# Editing an antibody Fv against a bacterial cupin

The target, a bacterial cupin type-2 domain-containing protein: MAHDDVPVVTRAGEEDRSTGQSGGAIRISGVSIQHTPATKLWFGQVSNSPGYRSFPHHHGEAETGGYVLRGKGRIYFGEGYRQWLDMSEGDWVFVPPFMPHVEANMSTTDDLVWLTARTPENIVVNLDDVDDDTLEGYARA

The starting antibody Fv: VH: EVQLVESGGGLVQPGGSLRLSCAASGFTFSPRRMNWVRQAPGKGLEWVSWISYDSKYIYYADSVKGRFTISRDNAKNSLSLQMNSLRDEDTAVYYCARSPDSEDFNDMDVWGQGTTVTVSS VL: DIQMTQSPSSVSASVGDRVTITCRASQGIYRSLAWYQQKPGKAPKFLIYAASRLQSGVPSRFSGSGSGTDFTLTISSLQPEDFATYYCLQIKSDPLTFGGGTKVEIK

Predicted structure:
């Protein structure tokens, strides 16, 4: 059978928390191929601690949508990661396929919490790191 | 191209110690979750341990907890397994294995060729 | 801990045969399951992730199916290079656990 014919609810607190955890990011999956009948959609919540930033990465063929629940973030992109856009509570974000970027929590005191969705699946391709000094306005906590 | 190369295996008496190393090349090592998996002679695969990219999260199989210590050095692209208080049942080929870049998948997409540890009285 | 029970423990088949290997989890794991192939004296090779997704470079004669507790690896037309031992791995929860393996022998 390719799929269930009925909706599924992942209850609060029952999200998939078995994903890799790191010292600066907590990721939980509410909708994923591993947790639900979904085959073309990933949807989860990411909490980034103060001063966190990602490695440079892209999402392959996947498109990414985001919504900021709480806090202030920045996405660095473009050649040398010299371009950036801020995002804050209530903002919506789109990241195109194959776009190298770094997301950062711009606060050294408060969490950044955002929802993220990816289609067709949660693809991450990590790239070579950069010095913190490359990232305009970023401060490690 | 993408390679994991284990070293440090050998013959050791029960109660002894060995340190295994795994050298990584051909990919960006530092963001990757890394694993040790072992296989006793003629037996199946047994997961031993994994370590997060920043070393803040570490898990061990019950059979090795308290005796084995996983560690990594991201500047040197290396993974290590310190094995103390070795027992006959620790005799195995030990594999270093990389997890994918995916945030959802904690499986192992690239493996080394293994290094053999023999614990013999 | 989640126990993974693989069956059969071994199977003999001819080139061209359809081969089916099953893996059962002691509790629900949705699709948090991988399949590996291991040839004698070699490291395991990653075949399938998320129960049904083929890893890059894996021949299309391999397929995976299932969700929840019951999973199947199928080789639609067995080739001489497919003799190996096959393992499932659950990644739902720590400790990660492999099935006991299924040895596929070519007649």
């Amino acid at each position: 059978m390719a799929h269930d014919d009925v909706p599924v609810v992942t209850r609060a607190g029952e999200e998939d928390r078995s994903t890799g955890q790191s010292g600066g990011a907590i990721r939980i999956s509410g909708v994923s191929i591993q947790h639900t009948p979904a085959t073309k959609l990933w949807f989860g919540q990411v909490s980034n601690s103060p001063g966190y930033r990602s490695f440079p990465h892209h999402h392959g063929e996947a498109e990414t949508g985001g919504y900021v629940l709480r806090g202030k973030g920045r996405i660095y992109f473009g050649e040398g990661y010299r371009q950036w856009l801020d995002m804050s509570e209530g903002d919506w974000v789109f990241v195109p396929p194959f776009m190298p970027h770094v997301e950062a929590n711009m606060s050294t005191t408060d969490d950044l919490v955002w929802l993220t969705a990816r289609t067709p699946e949660n693809i991450v391709v990590n790239l070579d790191d950069v010095d913190d000094d490359t990232l305009e306005g970023y401060a490690r906590a | 191209e993408v390679q994991l190369v284990e070293s440090g295996g050998g013959l050791v008496q029960p109660g002894g110690s060995l340190r295994l190393s795994c050298a990584a090349s051909g990919f960006t090592f530092s963001p990757r979750r890394m694993n040790w998996v072992r296989q006793a002679p003629g037996k199946g695969l047994e997961w031993v341990s994994w370590i997060s990219y920043d070393s803040k999260y570490i898990y061990y199989a019950d059979s090795v907890k308290g005796r084995f210590t996983i560690s990594r050095d991201n500047a040197k692209n290396s993974l290590s397994l310190q094995m103390n208080s070795l027992r006959d049942e620790d005799t195995a080929v030990y594999y270093c294995a990389r997890s994918p870049d995916s945030e959802d998948f904690n499986d192992m997409d690239v493996w080394g060729q293994g290094t053999t540890v023999t614990v013999s009285s | 801990d989640i126990q993974m029970t693989q069956s059969p423990s071994s199977v003999s088949a001819s080139v061209g045969d359809r081969v089916t290997i099953t893996c059962r989890a002691s509790q629900g794991i949705y699709r948090s399951l991988a399949w590996y192939q291991q040839k004698p004296g070699k490291a395991p090779k990653f075949l399938i992730y998320a129960a049904s997704r083929l890893q890059s470079g894996v021949p299309s004669r391999f397929s995976g199916s299932g969700s929840g507790t019951d999973f199947t690896l199928t080789i639609s037309s067995l080739q001489p290079e497919d003799f190996a031992t096959y393992y499932c791995l659950q990644i739902k929860s720590d400790p990660l656990t492999f099935g006991g393996g299924t040895k596929v022998e070519i007649k």

The site is mostly target loops, including Ser18 to Gly23, Ser32 to Pro37, Phe55 and Glu121 to Asp129, with Arg27, Ser29 and Trp42 on strands. HC and LC mark the antibody's heavy and light chains, each numbered sequentially. Every gain, loss and structure described here is computed rather than measured.

## CDR-H1 and the light-chain loops

Round 1. What does HC p.Thr28Ile do?

Result: It scores above the start and becomes the current lead. The starting Fv cannot be placed reliably on the target, whereas HC Ile28 rests against target Leu127. Replacing a hydroxyl with hydrocarbon probably suits that nonpolar neighbour.

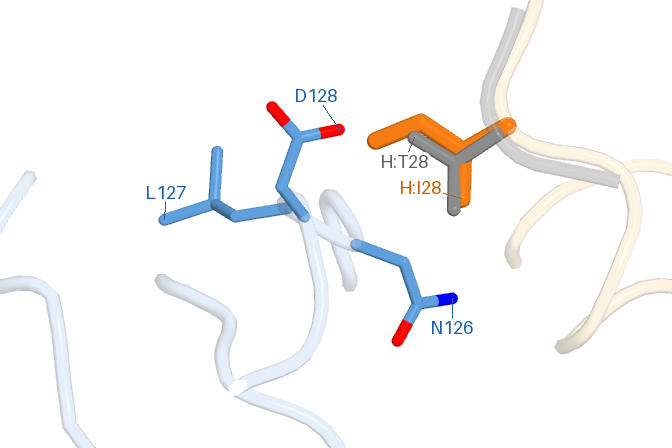
HC p.Thr28Ile, with the old side chain gray, the new one orange, and target Asn126, Leu127 and Asp128 blue. Each close-up shows one of several predicted models, with close polar atoms joined by dashes; the text goes by what most predictions agree on, which may be fewer bonds.

Round 2. How does HC p.Ile28Trp + LC p.Arg31Ile fare?

Result: The pair scores far below the current lead, with no dependable binding mode. LC Arg31 normally hydrogen-bonds to the backbone of target Ile33 and Thr36, which an isoleucine side chain cannot do. Tryptophan may also be too bulky beside target Leu127.

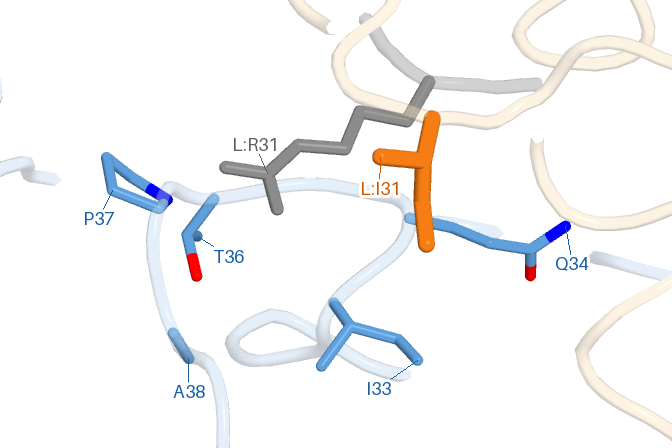
LC p.Arg31Ile beside target Ile33, Gln34, Thr36 and Pro37.

Round 3. What about HC p.Ser30Val + LC p.Ala50Leu?

Result: This is predicted to be harmful. HC Val30 keeps serine's contact with target Phe55, and LC Leu50 reaches target Gln34 as well as Ile33. However, HC Asp104 loses its hydrogen bond to target Ser29 and its packing against Trp42, while LC Arg31 leaves target Pro37. The added bulk may displace neighbouring loops.

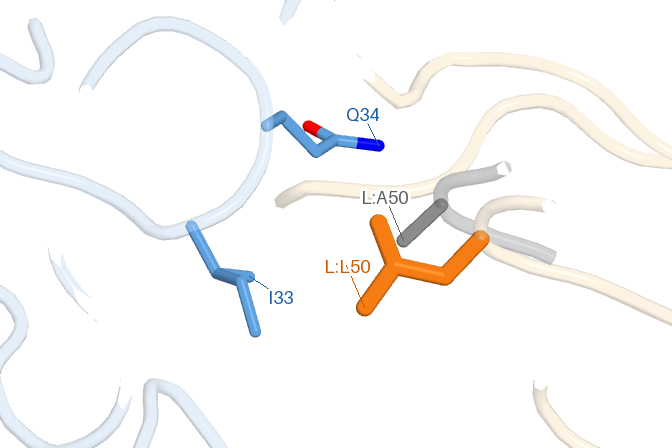
LC p.Ala50Leu beside target Ile33 and Gln34.

## CDR-H3 with CDR-L1 and CDR-L3

Round 4. What follows from HC p.Asp101Phe + LC p.Tyr30Ser?

Result: The variant scores far below the current lead, and its placement becomes uncertain. Phenylalanine cannot reproduce the hydrogen bonds from HC Asp101 to the backbone and side chain of target Asn126. Serine, meanwhile, lacks the ring that lies against target Gln34 and His35. Either loss could matter.

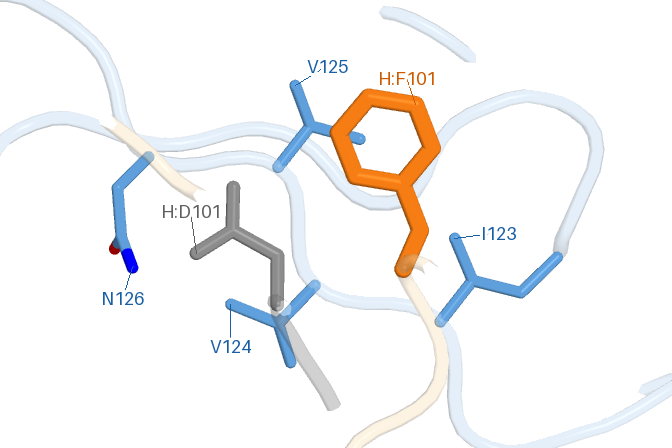
HC p.Asp101Phe beside target Ile123 to Asn126.

Round 5. Where does HC p.Glu103Gly + LC p.Lys92Tyr land?

Result: It scores far below the current lead and yields no trustworthy complex. HC Glu103 forms a salt bridge with target Arg27, whereas LC Lys92 only grazes target Ser18 and His35. Losing the bridge is a plausible cause, and glycine may also loosen the loop.

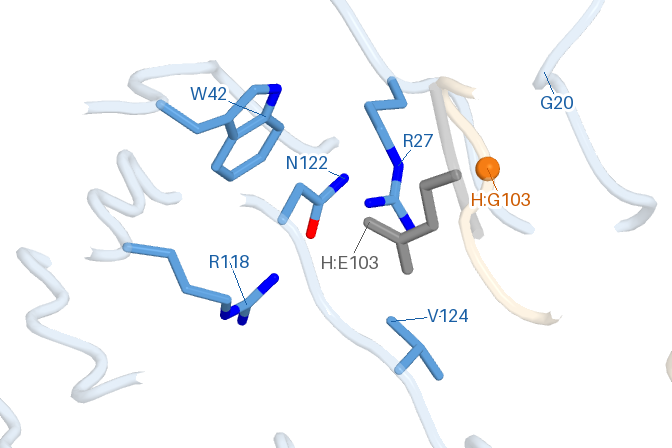
HC p.Glu103Gly near target Gly20, Arg27 and Trp42.

Round 6. And HC p.Glu103Leu + LC p.Lys92Gln, at the same positions?

Result: These are predicted to be very harmful too, again leaving the docking unresolved. Leucine offers bulk but no charge for target Arg27. Both rounds suggest that the acid matters, though neither separates its loss from that of LC Lys92.

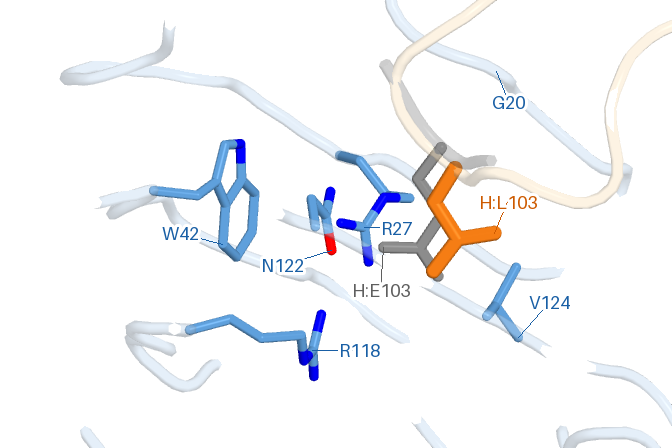
HC p.Glu103Leu near target Gly20, Arg27 and Trp42.

Round 7. What happens with HC p.Ser102Gln + LC p.Ser32Tyr?

Result: The pair is predicted to be helpful, and both edits are kept. Each serine only brushes the target. HC Gln102 now hydrogen-bonds to the backbone of target Asn122 and lies along Asn122 to Val124. LC Tyr32 meets target Gln34 and hydrogen-bonds to Asp16 and His35.

Longer polar side chains apparently span gaps that serine cannot, although neither edit can be credited alone. In exchange, HC Asp104 loses packing against target Trp42 and Asn122, and LC Arg31 its hydrogen bond to target Ile33.

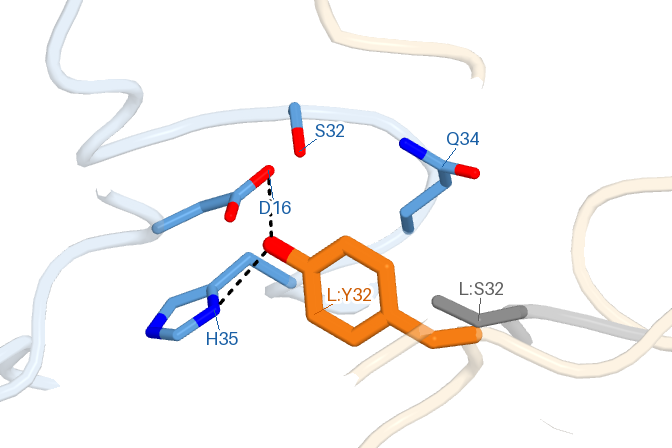
LC p.Ser32Tyr beside target Asp16, Gln34 and His35.

## CDR-H2, the framework and the CDR-H3 acids

Round 8. How does HC p.Tyr57Ala + LC p.Tyr49Met compare?

Result: It scores far below the current lead. HC Tyr57 covers target Gln21 and Ser22, and the framework residue LC Tyr49 leans on target Ile33. Neither replacement holds a lasting contact, suggesting that the broad rings help seat the Fv. Hydrogen bonds from HC Gln102 to target Asn122 and HC Asp104 to target Ser29 also disappear.

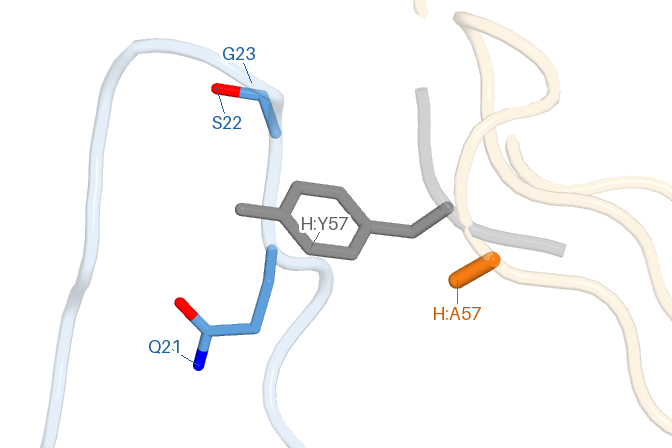
HC p.Tyr57Ala beside target Gln21, Ser22 and Gly23.

Round 9. What is the effect of HC p.Tyr57Phe + HC p.Asp104Asn?

Result: Though conservative, the pair is predicted to be very harmful, and no reliable arrangement emerges. HC Asp104 hydrogen-bonds to target Ser29, Trp42 and Asn122. Asparagine removes the charge and turns an acceptor into a donor, which may break this network. The hydroxyl lost from HC Tyr57 could also contribute.

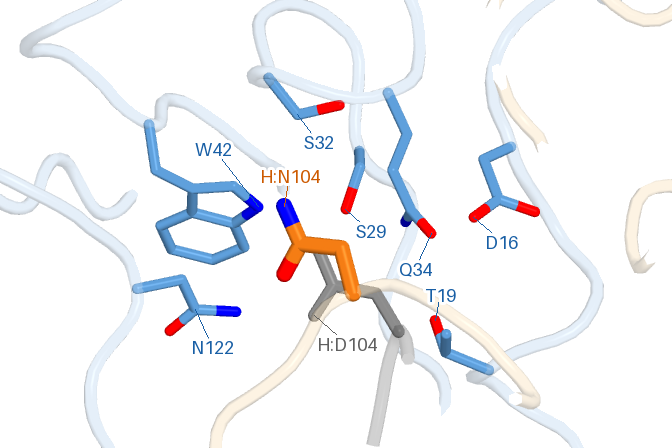
HC p.Asp104Asn, overlaid on the earlier design's pose, near target Ser29, Trp42 and Asn122.

Round 10. What comes of HC p.Asp101Phe + HC p.Glu103Ser?

Result: This design scores far below the current lead and cannot be positioned with confidence. It removes the carboxylates facing target Asn126 and Arg27. With the light chain untouched, the case for these acids grows, though their separate shares remain unknown.

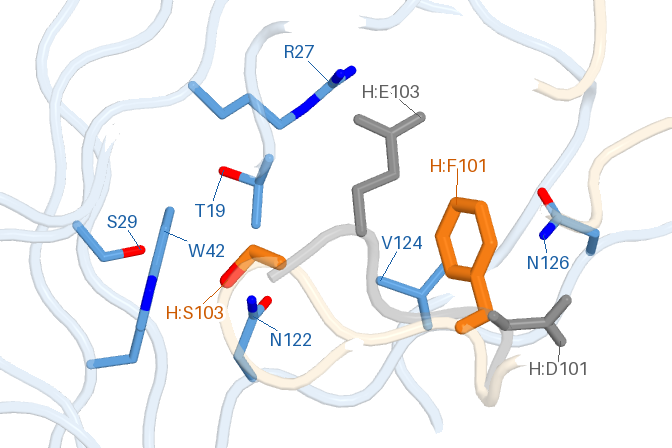
HC p.Asp101Phe + HC p.Glu103Ser, overlaid on the earlier design's pose, near target Arg27, Val124 and Asn126.

## Around target Phe55 and Gln34

Round 11. How does HC p.Ser30Lys + HC p.Lys56Glu fare?

Result: It scores above the current lead and replaces it. HC Lys30 retains the contact with target Phe55 and adds a salt bridge to Asp129. HC Glu56 touches target Gly23, as the lysine does before the edit. The new charge pairing is the likelier explanation, but neither edit is tested alone.

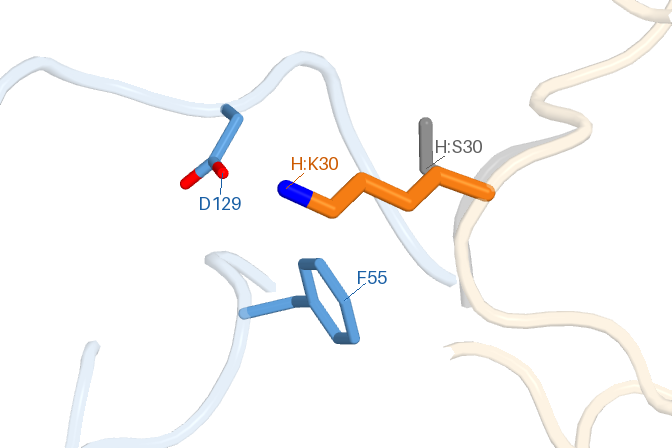
HC p.Ser30Lys beside target Phe55 and Asp129.

Round 12. What does HC p.Pro100Ile do?

Result: The edit is predicted to be harmful. Neither residue touches the target consistently, so direct contacts do not explain this. Elsewhere, HC Asp101 loses packing against target Val124 and Asn126, and the bridge from HC Lys30 to target Asp129 breaks. Proline's rigid backbone may hold CDR-H3 in shape.

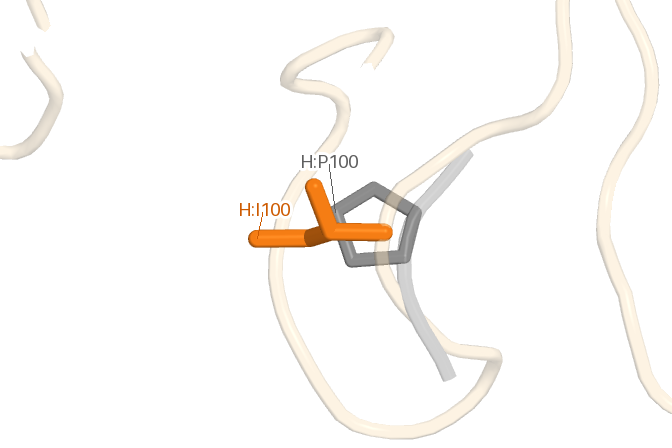
HC p.Pro100Ile, with no target residue close enough to draw.

Round 13. And HC p.Pro100Ile + HC p.Phe105Val?

Result: Together they score below the current lead. HC Phe105 spans target Ile33 and Gln34, while the smaller valine reaches only Gln34. LC Tyr49 also parts from target Ile33. Since the proline edit is unfavorable by itself, valine's share is unclear.

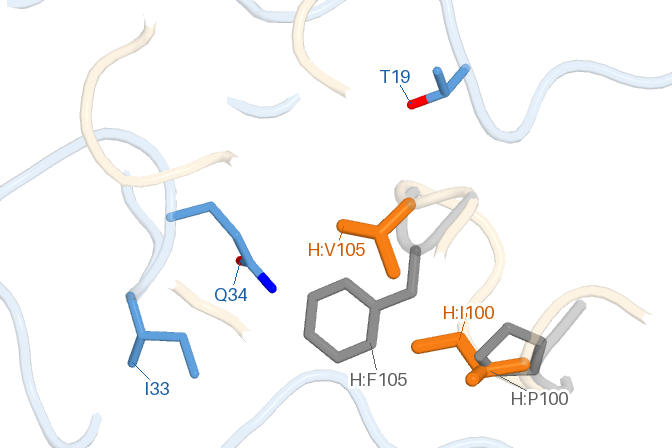
HC p.Pro100Ile + HC p.Phe105Val with target Thr19, Ile33 and Gln34.

Round 14. Where does HC p.Pro31Met + LC p.Tyr32Asn land?

Result: The variant scores far below the current lead. HC Met31 preserves proline's contacts with target Phe55 and Asn126. LC Asn32 hydrogen-bonds to target Gln34 but gives up Asp16 and His35, and both HC Phe105 and LC Tyr49 leave target Ile33. Asparagine, like serine, seems too short here, though losing the proline may also count.

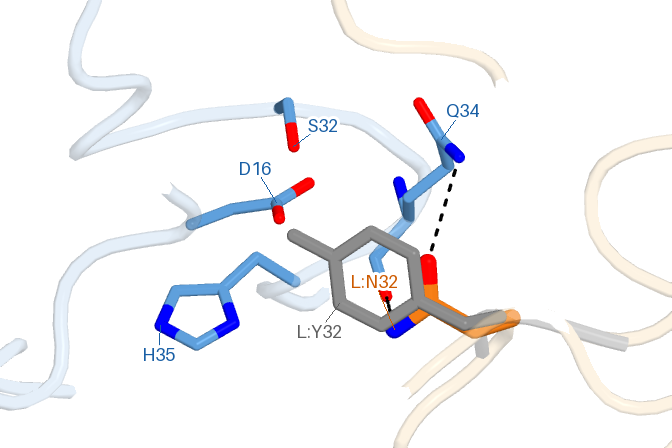
LC p.Tyr32Asn beside target Asp16, Gln34 and His35.

## The whole interface

The best design comes from round 11 and carries HC p.Thr28Ile + HC p.Ser30Lys + HC p.Lys56Glu + HC p.Ser102Gln + LC p.Ser32Tyr. It scores far above the start, with a confidently predicted interface.

Its sequence: VH: EVQLVESGGGLVQPGGSLRLSCAASGFIFKPRRMNWVRQAPGKGLEWVSWISYDSEYIYYADSVKGRFTISRDNAKNSLSLQMNSLRDEDTAVYYCARSPDQEDFNDMDVWGQGTTVTVSS VL: DIQMTQSPSSVSASVGDRVTITCRASQGIYRYLAWYQQKPGKAPKFLIYAASRLQSGVPSRFSGSGSGTDFTLTISSLQPEDFATYYCLQIKSDPLTFGGGTKVEIK

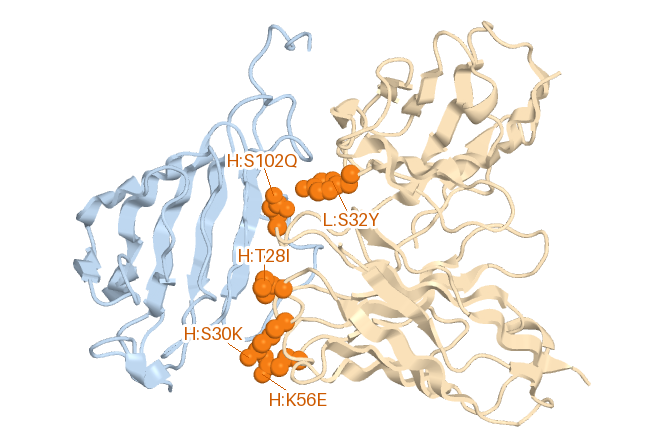
The final complex, with the target pale blue, the binder pale orange and side chains that differ from the start as orange spheres.

The predictions favor a polar, acidic CDR-H3: HC Asp101 facing target Asn126, HC Gln102 reaching the target Asn122 backbone, HC Glu103 paired with target Arg27, and HC Asp104 bonded to target Ser29 and Asn122.

Around it, they favor an aliphatic residue at HC 28 against target Leu127 and a long positive one at HC 30 near target Asp129. Aromatic rings appear to suit LC 32 by target Asp16 and His35, HC 57 by target Gln21 and Ser22, and HC 105 and LC 49 by target Ile33.

They disfavor neutralizing the CDR-H3 acids, removing those rings, replacing HC Pro100 or LC Arg31, and adding further bulk at HC 28 or LC 50. Only HC p.Thr28Ile and HC p.Pro100Ile are tested singly, so the other preferences are inferred from paired edits.